# A minibinder for a bacterial Aha1-like domain

The target was a bacterial Activator of Hsp90 ATPase homologue 1/2-like C-terminal domain-containing protein.

Target sequence: MYSTQVSRHVNAPRPAVYRALVDGDAIARWRVPEGMSSHVHEFDAREGGRFRVSLTYEAPGGGGTGKSAAHTDTYHGHFAKLVPNEQVVEVLEFESEDAALRGTMTMTTTLTDADGGTDVLVVHEGIPDAVPAADNETGTRMALENLARLVESESESGSGSGSGSGDGSGDGS

Starting binder, 65 residues: SLADIPERLRSGAPGDPAEVKAEFRSALSGSDDPAEDFREVRRAVRETGDPALEELFYAYIRLLI

Computed backbone of the complex, before any changes:
Amino acid sequence: MYSTQVSRHVNAPRPAVYRALVDGDAIARWRVPEGMSSHVHEFDAREGGRFRVSLTYEAPGGGGTGKSAAHTDTYHGHFAKLVPNEQVVEVLEFESEDAALRGTMTMTTTLTDADGGTDVLVVHEGIPDAVPAADNETGTRMALENLARLVESESESGSGSGSGSGDGSGDGS
Amino acid sequence: SLADIPERLRSGAPGDPAEVKAEFRSALSGSDDPAEDFREVRRAVRETGDPALEELFYAYIRLLI
């Protein structure tokens, strides 16, 4: 087993990024590869809280041959540490019949202020040797890109929706 | 290159499964925008309508999670 380290700058403040790390609805939106869907069975975002998530590959003929069941990867674990706006540590394992893909992994996500946004660092430890390091790194980069898009989009939407609401109509008298 | 993948998949050239997965990996690992490149490869796989390529693509993308 081995470790990887991937970082990405996100154009949003740490609290906004942190909320997306500890919100199950957000996890289902950003922590999923394109072409898969996410179903969150459990997501108790507190220290010692548990989570369980299934990722299903959406094949074109996915209606009734049993392929969707064979194309589901489920992981579970718990939050080992939660430092608001600074760090999330998750301990997790994929539920697999293949012993080469089993084993406890630790993911540490650290947020630091940088240039009006947030530098996000993900350290993933205990990765099975059966998973090529390049593939793990690519998957983490894609997930962080999704996270950035989610958080930056929500920041723009909330900002843009509210900009005109401060008009003088509320008080003119 | 990513530009070549749709044509190679569409042509139906027989490939060793390991070689096809290496092409998916090469296409994505060298990319400046992996999410967009991933969408392009996925679209190309879907356009072939080939169930065997869908299985190989799944076998690759599950390594990314």
């Amino acid at each position: 087993m081995y470790s990887t380290q991937v970082s990405r700058h996100v154009n949003a403040p740490r609290p906004a990024v942190y909320r997306a790390l500890v919100d199950g609805d957000a996890i289902a939106r950003w922590r999923v590869p394109e072409g898969m869907s996410s179903h969150v069975h459990e997501f108790d975002a507190r220290e010692g809280g548990r989570f369980r998530v299934s990722l299903t590959y959406e094949a074109p003929g996915g209606g009734g041959t049993g392929k969707s069941a064979a194309h589901t990867d489920t992981y579970h674990g718990h939050f080992a540490k939660l430092v608001p706006n600074e760090q999330v540590v998750e301990v997790l394992e994929f539920e697999s019949e293949d012993a080469a893909l089993r084993g406890t992994m630790t993911m540490t996500t650290t947020l630091t202020d940088a240039d009006g946004g947030t530098d996000v660092l993900v350290v993933h430890e205990g990765i099975p040797d059966a998973v090529p390091a390049a593939d793990n790194e690519t998957g983490t980069r894609m997930a962080l890109e999704n996270l950035a898009r989610l958080v930056e989009s929500e920041s723009e939407s909330g900002s843009g929706s509210g900009s005109g609401s401060g008009d003088g109509s509320g008080d003119g008298s | 290159s990513l530009a070549d993948i749709p044509e190679r998949l569409r042509s139906g050239a027989p490939g060793d499964p390991a070689e096809v997965k290496a092409e998916f990996r090469s296409a994505l690992s060298g990319s400046d925008d992996p999410a967009e490149d991933f969408r392009e490869v996925r679209r190309a796989v879907r356009e072939t309508g080939d169930p065997a390529l869908e299985e190989l693509f799944y076998a690759y993308i599950r390594l990314l999670i």

Every structure and outcome here was computed, and none comes from a measured affinity.

## Binder helices 3 and 4

The first mutant combined Leu28→Tyr, Ile61→Arg and Leu64→Ala. Binder Leu28 had grazed target Thr138, Ile61 had rested on target Met36 and Tyr57, and Leu64 had lain across target Asp135, Thr138 and Gly139. Taken together, the edits appeared to strongly disfavor predicted binding. No reliable pose emerged. Charging one hydrophobic contact while trimming another is a plausible cause, but the effects cannot be separated.

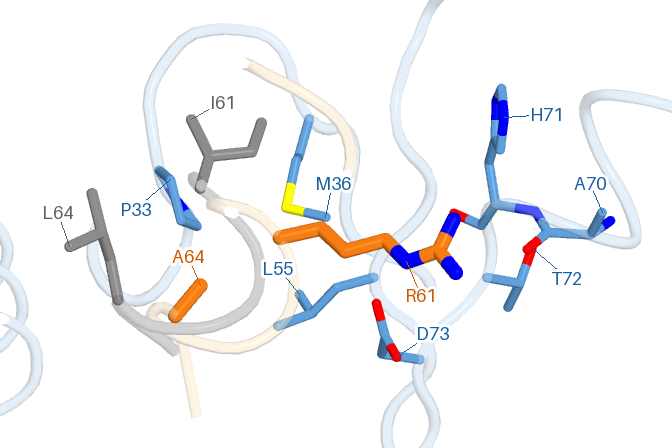
Ile61→Arg and Leu64→Ala laid onto the earlier design's pose near target Met36, Leu55 and Asp73, with old side chains gray, new ones orange and target residues blue. Throughout, dashed lines are the polar contacts of just the one model drawn; the description keeps to bonds found in a majority of the models.

Phe38→Met replaced a ring on binder helix 3 that sat against target Glu34 and Met142. In this mutant, predicted recognition of the target was better, and it became the incumbent. Methionine kept the same partners, so the contacts alone do not explain the gain. Perhaps its flexible chain settled between them more easily.

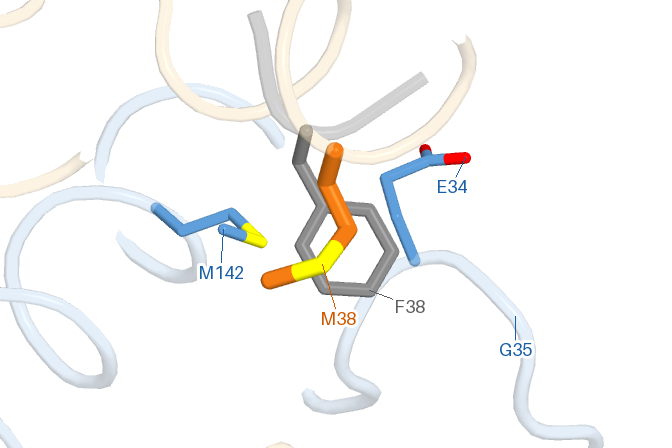
Phe38→Met with target Glu34, Gly35 and Met142.

Glu54→Asp shortened a helix 4 side chain that hydrogen-bonded to target Tyr57 and leaned on target Pro60. Modelled binding persisted essentially unchanged, and the incumbent stayed. Aspartate kept both interactions and also packed against the tyrosine, suggesting that either length of acid can reach.

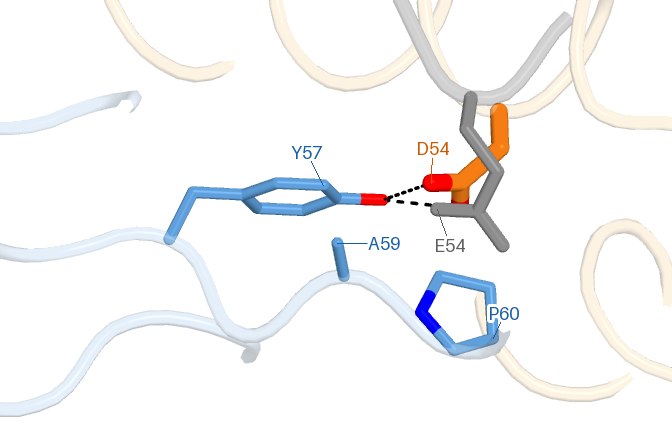
Glu54→Asp with target Tyr57, Ala59 and Pro60.

Ile61→Gly removed the side chain lying on target Met36 and Tyr57. Against the incumbent, this mutant was predicted to bind far more weakly. The complex had no dependable pose. Glycine offers nothing to cover that hydrophobic patch and also tends to loosen a helix, and either could account for the loss.

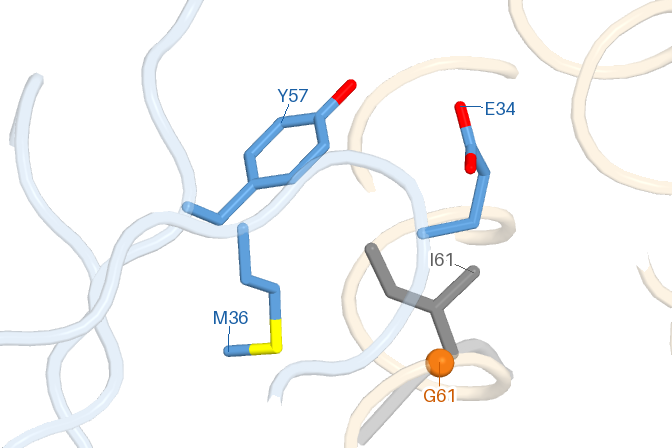
Ile61→Gly with target Glu34, Met36 and Tyr57.

## The start of helix 3 and the flanking contacts

Ala35→Leu enlarged a binder residue that only brushed target Glu34, Met142 and Glu145. On its own, the edit appeared neutral for predicted binding and was not kept. Leucine reached target Glu145, Asn146 and Arg149, with a backbone hydrogen bond to Glu145, while binder Leu28 picked up target Met142. Laying a hydrophobic chain over largely polar neighbors may have earned little.

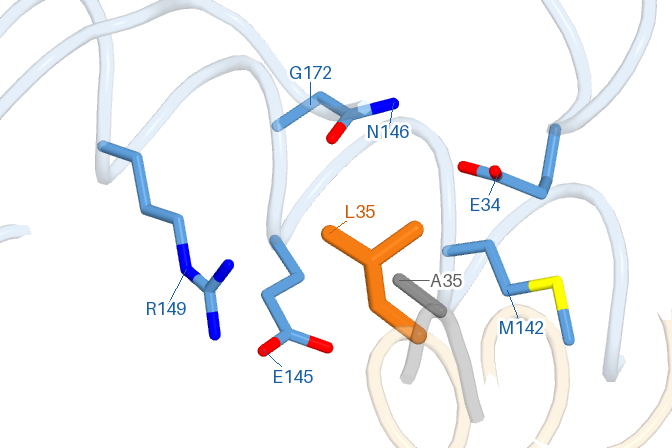
Ala35→Leu with target Met142, Glu145, Asn146 and Arg149.

Arg42→Gln, Glu55→Ala and Leu63→Ile came together. Binder Arg42 had touched target Gly35, Glu55 had hydrogen-bonded to target His71, and Leu63 had rested on target Asp135. Predicted recognition was much poorer, with no convincing placement of the binder. The missing hydrogen bond, the lost charge or a β-branched residue in helix 4 could each have contributed.

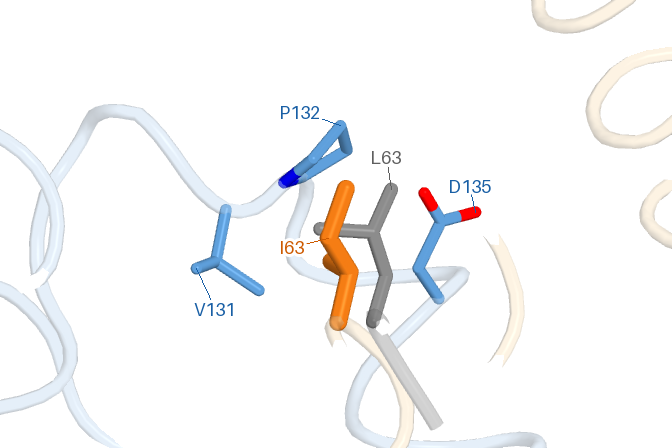
Leu63→Ile with target Val131, Pro132 and Asp135.

The next mutant carried Ala35→Lys, Tyr58→Asn and Ile65→Met. Binder Ala35 had made only its glancing contacts, whereas Tyr58 had packed on target Met36, Tyr57 and His71 and hydrogen-bonded to Asp73. Terminal Ile65 had nestled among target Pro33, Met36, Leu55, Asp73 and Phe94. Modelled binding deteriorated sharply, leaving no trustworthy pose. The terminal pocket may be particular about shape, though no edit can be singled out.

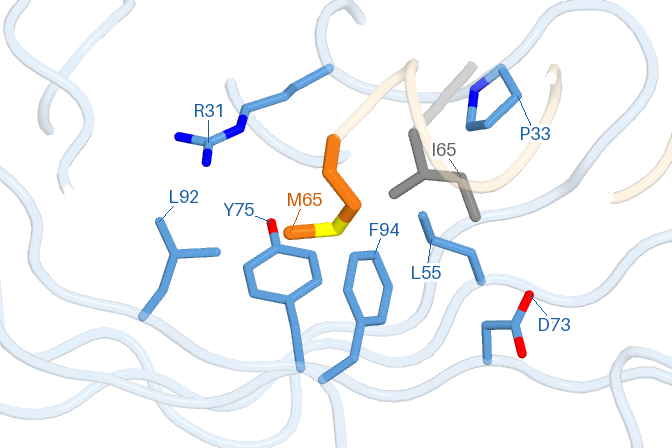
Ile65→Met with target Pro33, Leu55, Asp73 and Phe94.

Ala35→Val returned to the alanine skimming target Glu34, Met142 and Glu145. This mutant was predicted to bind more tightly than the incumbent and replaced it. Valine packed against those same residues and made a backbone hydrogen bond to Glu145, and binder Pro34 gained target Arg141. Leucine had made that hydrogen bond too, so the likelier advantage was a compact shape that fitted against Met142.

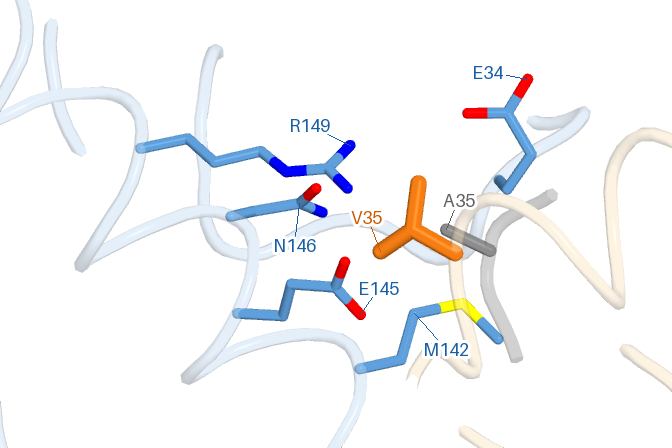
Ala35→Val with target Glu34, Met142 and Glu145.

Arg25→Lys, Leu28→His and Glu55→Arg were combined. Binder Arg25 had lain along target Pro132, Ala134 and Asp135, forming a salt bridge with the aspartate. Leu28 had grazed target Thr138 and Arg141, and Glu55 had hydrogen-bonded to target His71. The set appeared to weigh heavily against predicted binding, and the pose became uncertain. Lysine preserves arginine's charge but not its geometry, and position 55 reversed charge outright; either might have mattered.

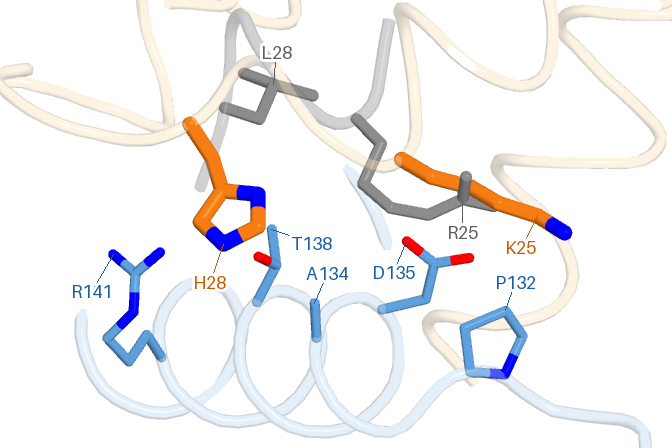
Arg25→Lys and Leu28→His laid onto the earlier design's pose near target Asp135, Thr138 and Arg141.

Arg39→Leu removed a binder charge that formed a salt bridge with target Glu34 but also lay near the like charge of target Arg149. Predicted recognition was poorer. Leucine still packed on Glu34, but no new salt bridge replaced the old one, which probably cost something. Binder Val35 gained target Arg149 but lost its backbone hydrogen bond, and binder Arg25 and Leu63 slipped off target Pro132 and Asp135, respectively.

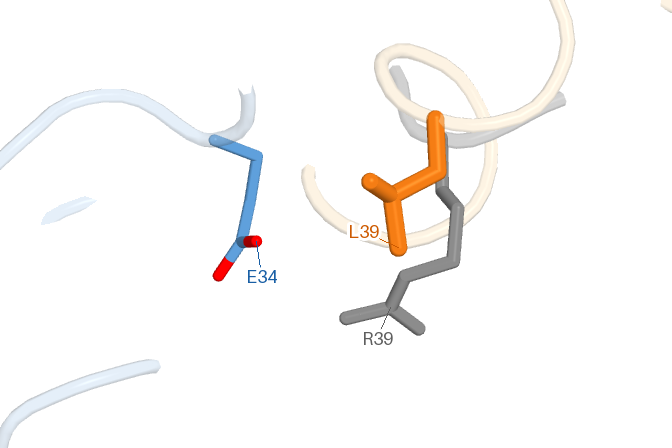
Arg39→Leu with target Glu34.

## Around target Asp135 and the neighboring surfaces

Tyr60→Arg, Leu63→Ile and Ile65→Asp altered the end of helix 4. Binder Tyr60 and Leu63 had both rested on target Asp135, and Ile65 had filled the pocket containing target Leu55 and Phe94. Modelled binding fell away steeply, and no credible pose remained. A carboxylate in a mostly hydrophobic pocket, beside target Asp73, is the natural suspect, although it was not tested alone.

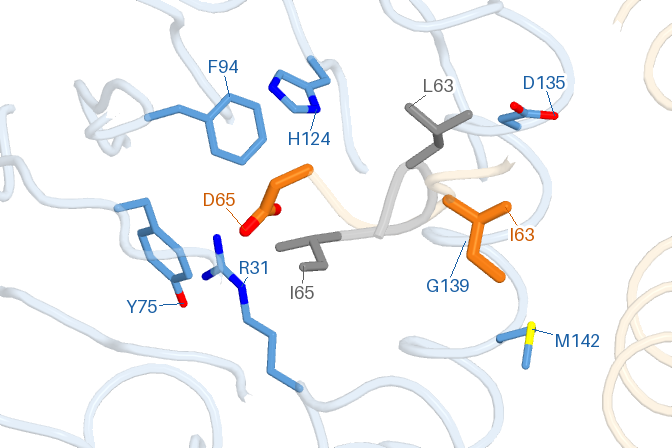
Ile65→Asp and Leu63→Ile with target Tyr75, Phe94, Asp135 and Met142.

Lys21→Ile, Tyr58→Glu and Leu63→Ser followed. Binder Lys21 had made no lasting target contact, Tyr58 had packed on target Tyr57 and His71 and hydrogen-bonded to Asp73, and Leu63 had leaned on target Asp135. This mutant was predicted to bind more tightly, and all three edits passed into the incumbent.

Binder Ile21 still had no steady partner, but Glu58 retained the packing and hydrogen-bonded to target His71, and Ser63 hydrogen-bonded to target Asp135. Elsewhere, binder Leu28 settled on target Thr138, Ser29 made a backbone hydrogen bond to target Arg141, and Arg42 formed a salt bridge with the target's own Glu58. Binder Arg25, Pro34 and Val35 gave up target Pro132, Arg141 and Glu34, respectively. Matching polar groups to polar partners may have helped, but the credit belongs to the set.

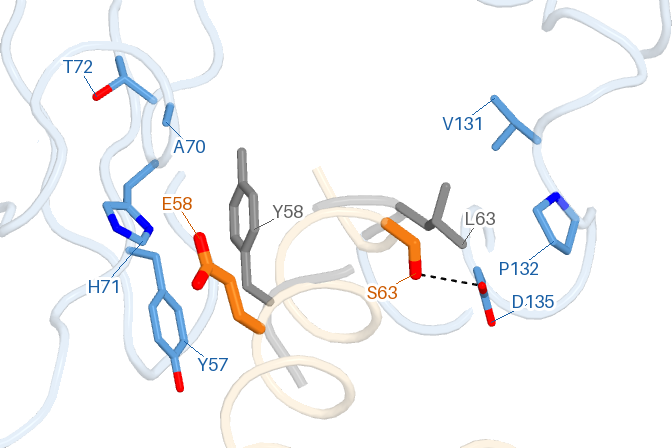
Tyr58→Glu and Leu63→Ser with target Tyr57, His71 and Asp135.

Leu28→Met changed the helix 2 residue now resting on target Thr138. By itself, it appeared to make no difference to predicted binding, and the incumbent stood. Methionine kept that contact and added a backbone hydrogen bond to target Arg141, while binder Arg42 traded its salt bridge with target Glu58 for a hydrogen bond to that residue's backbone. Either flexible hydrophobic chain seemed adequate here.

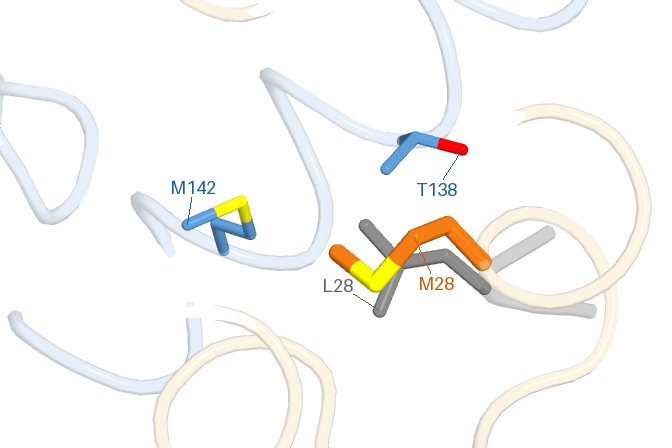
Leu28→Met with target Thr138 and Met142.

Asp33→Ser neutralized a binder loop residue that paired with target Arg149 but sat close to the like-charged target Glu145. Predicted recognition was intact but no better, so the edit was dropped. Serine scarcely reached Glu145, and binder Glu36 took over the salt bridge to Arg149. That substitution, together with less repulsion, probably offset the loss.

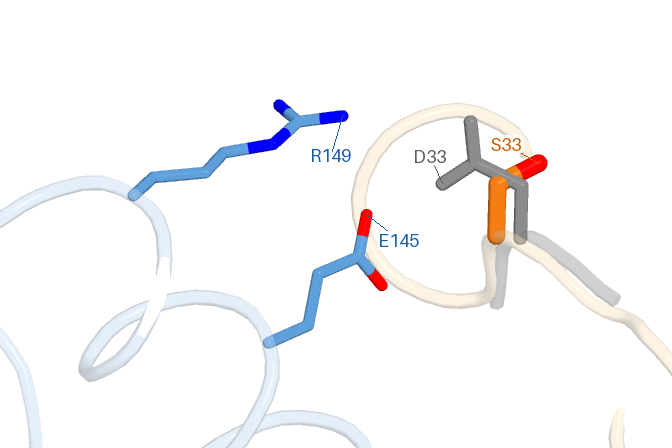
Asp33→Ser with target Glu145 and Arg149.

Ile61→Val trimmed the binder residue covering target Met36 and Tyr57. Modelled binding held about level, and the incumbent remained. Valine kept both contacts, while binder Phe57 and Leu64 gained target Tyr57 and Pro33, respectively. Set beside the glycine mutant, this suggested that the site needs hydrophobic bulk but can spare a carbon.

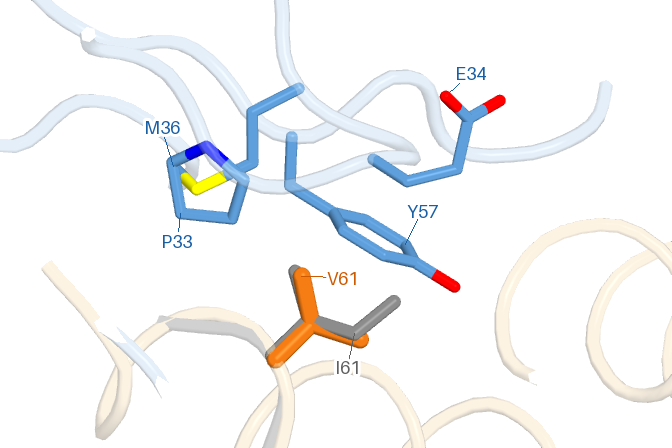
Ile61→Val with target Pro33, Met36 and Tyr57.

## The charged rim

Asp32→Arg, Asp33→Ser and Glu40→Arg made the binder more positive. Its Asp32 had just brushed target Arg141, Asp33 had paired with target Arg149 near Glu145, and Glu40 had no steady target partner. Mutant and incumbent were predicted to bind about equally, so nothing was carried forward. Binder Ser33 hydrogen-bonded to target Glu145 and Arg149, and Glu36 again supplied the salt bridge, although binder Arg42 lost its own. The new arginines made little or no contact, which may be why they were tolerated.

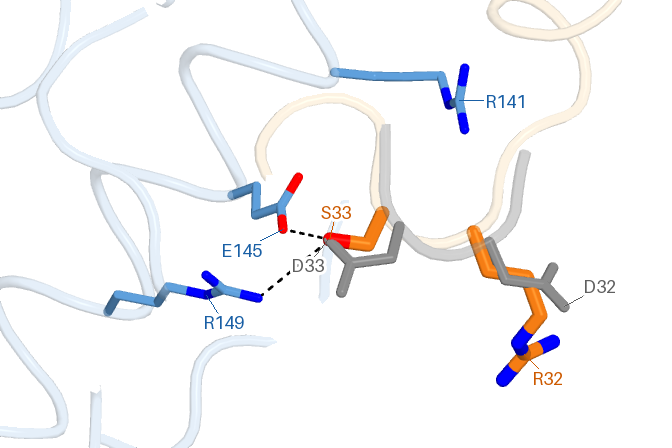
Asp33→Ser and Asp32→Arg with target Arg141, Glu145 and Arg149.

Val35→Tyr put a ring where the binder's valine had packed on target Met142 and Glu145, with a backbone hydrogen bond to the latter. Taken alone, the edit appeared to disfavor predicted binding. Tyrosine spread over target Glu34, Glu145, Asn146 and Arg149 and hydrogen-bonded to Asn146, but lost Met142 and the backbone bond. As with leucine, a wider reach seemed a poor substitute for a close fit.

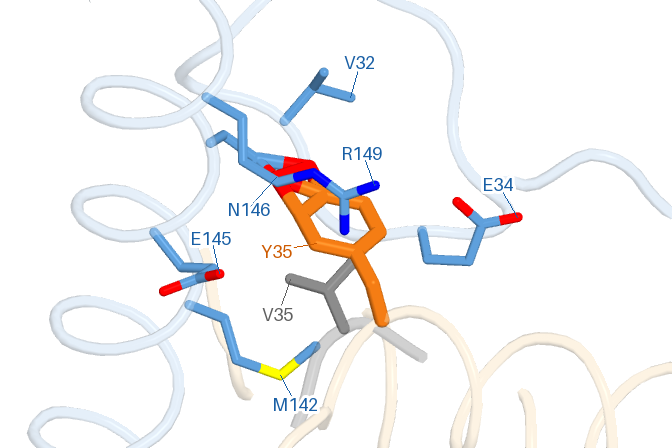
Val35→Tyr with target Glu34, Met142, Glu145, Asn146 and Arg149.

Arg39→Tyr revisited the binder arginine paired with target Glu34 and close to target Arg149. Predicted recognition was preserved, and the incumbent was retained. Tyrosine packed on Glu34 while binder Arg42 stepped in to form the salt bridge. No such replacement had appeared with leucine, so what probably matters is that Glu34 has a positive partner.

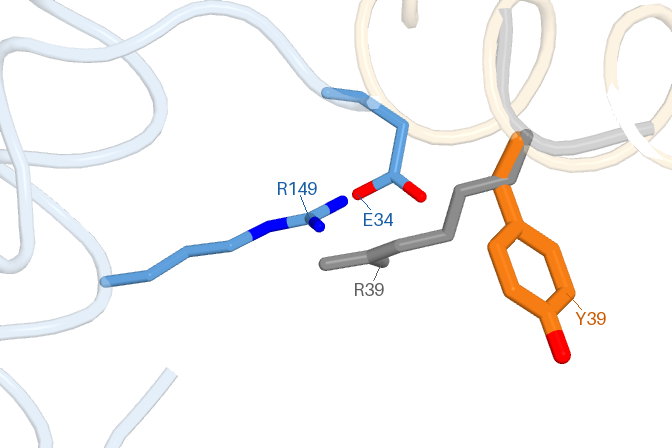
Arg39→Tyr with target Glu34 and Arg149.

Arg25→Ile, Arg39→Ile and Arg62→His replaced binder arginines that formed salt bridges with target Asp135, Glu34 and Asp73, respectively. Arg62 had also packed on target Met36, Tyr57 and His71 and hydrogen-bonded to the backbone of Ala70. Modelled binding deteriorated severely, and no reliable complex was obtained. Stripping these acids of their partners at once is a reasonable explanation, though each edit's share is unknown.

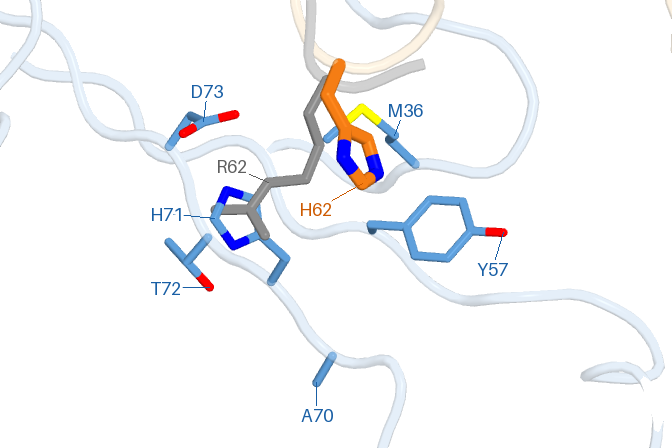
Arg62→His with target Met36, Tyr57, Ala70, His71 and Asp73.

## What the target asks of a binder

The best design carried Lys21→Ile, Ala35→Val, Phe38→Met, Tyr58→Glu and Leu63→Ser. It had a confidently modelled interface and was predicted to bind far better than the starting design.

Final sequence: SLADIPERLRSGAPGDPAEVIAEFRSALSGSDDPVEDMREVRRAVRETGDPALEELFEAYIRSLI

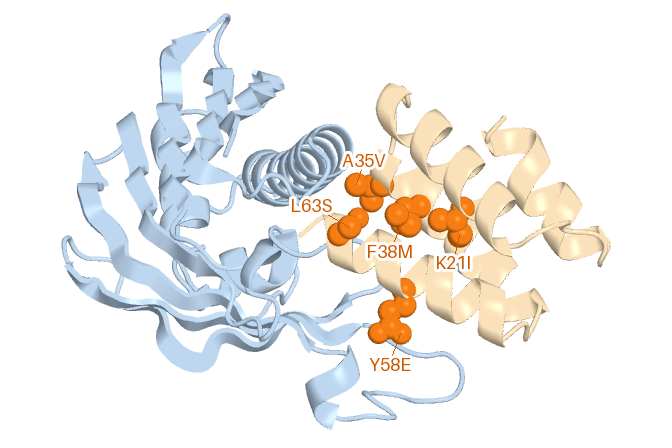
The final complex, with the target pale blue, the binder pale orange and the side chains that differ from the start as orange spheres.

The predictions favor a hydrophobic center, with isoleucine or valine at binder position 61 on target Met36 and Tyr57, and Met38 and a compact Val35 against target Met142. Binder Leu64 along target Thr138 and Gly139, and Ile65 in the Leu55 and Phe94 pocket, look worth keeping, though they were only changed in combination.

Around that center, they favor positive partners for the target's acids: binder Arg25 for Asp135, Arg62 for Asp73, and Arg39 or Arg42 for Glu34. Binder position 54 accepts either acid for its hydrogen bond to target Tyr57. Binder Glu58 and Ser63 suit target His71 and Asp135, with the caveat that they arrived together with Ile21. Positions 28, 32, 33 and 40 allow some latitude.

The predictions argue against glycine at binder position 61, a bulky ring at 35 and leaving target Glu34 unpaired. Less certainly, they also argue against burying charge at 61 or 65, or removing several salt bridges at once.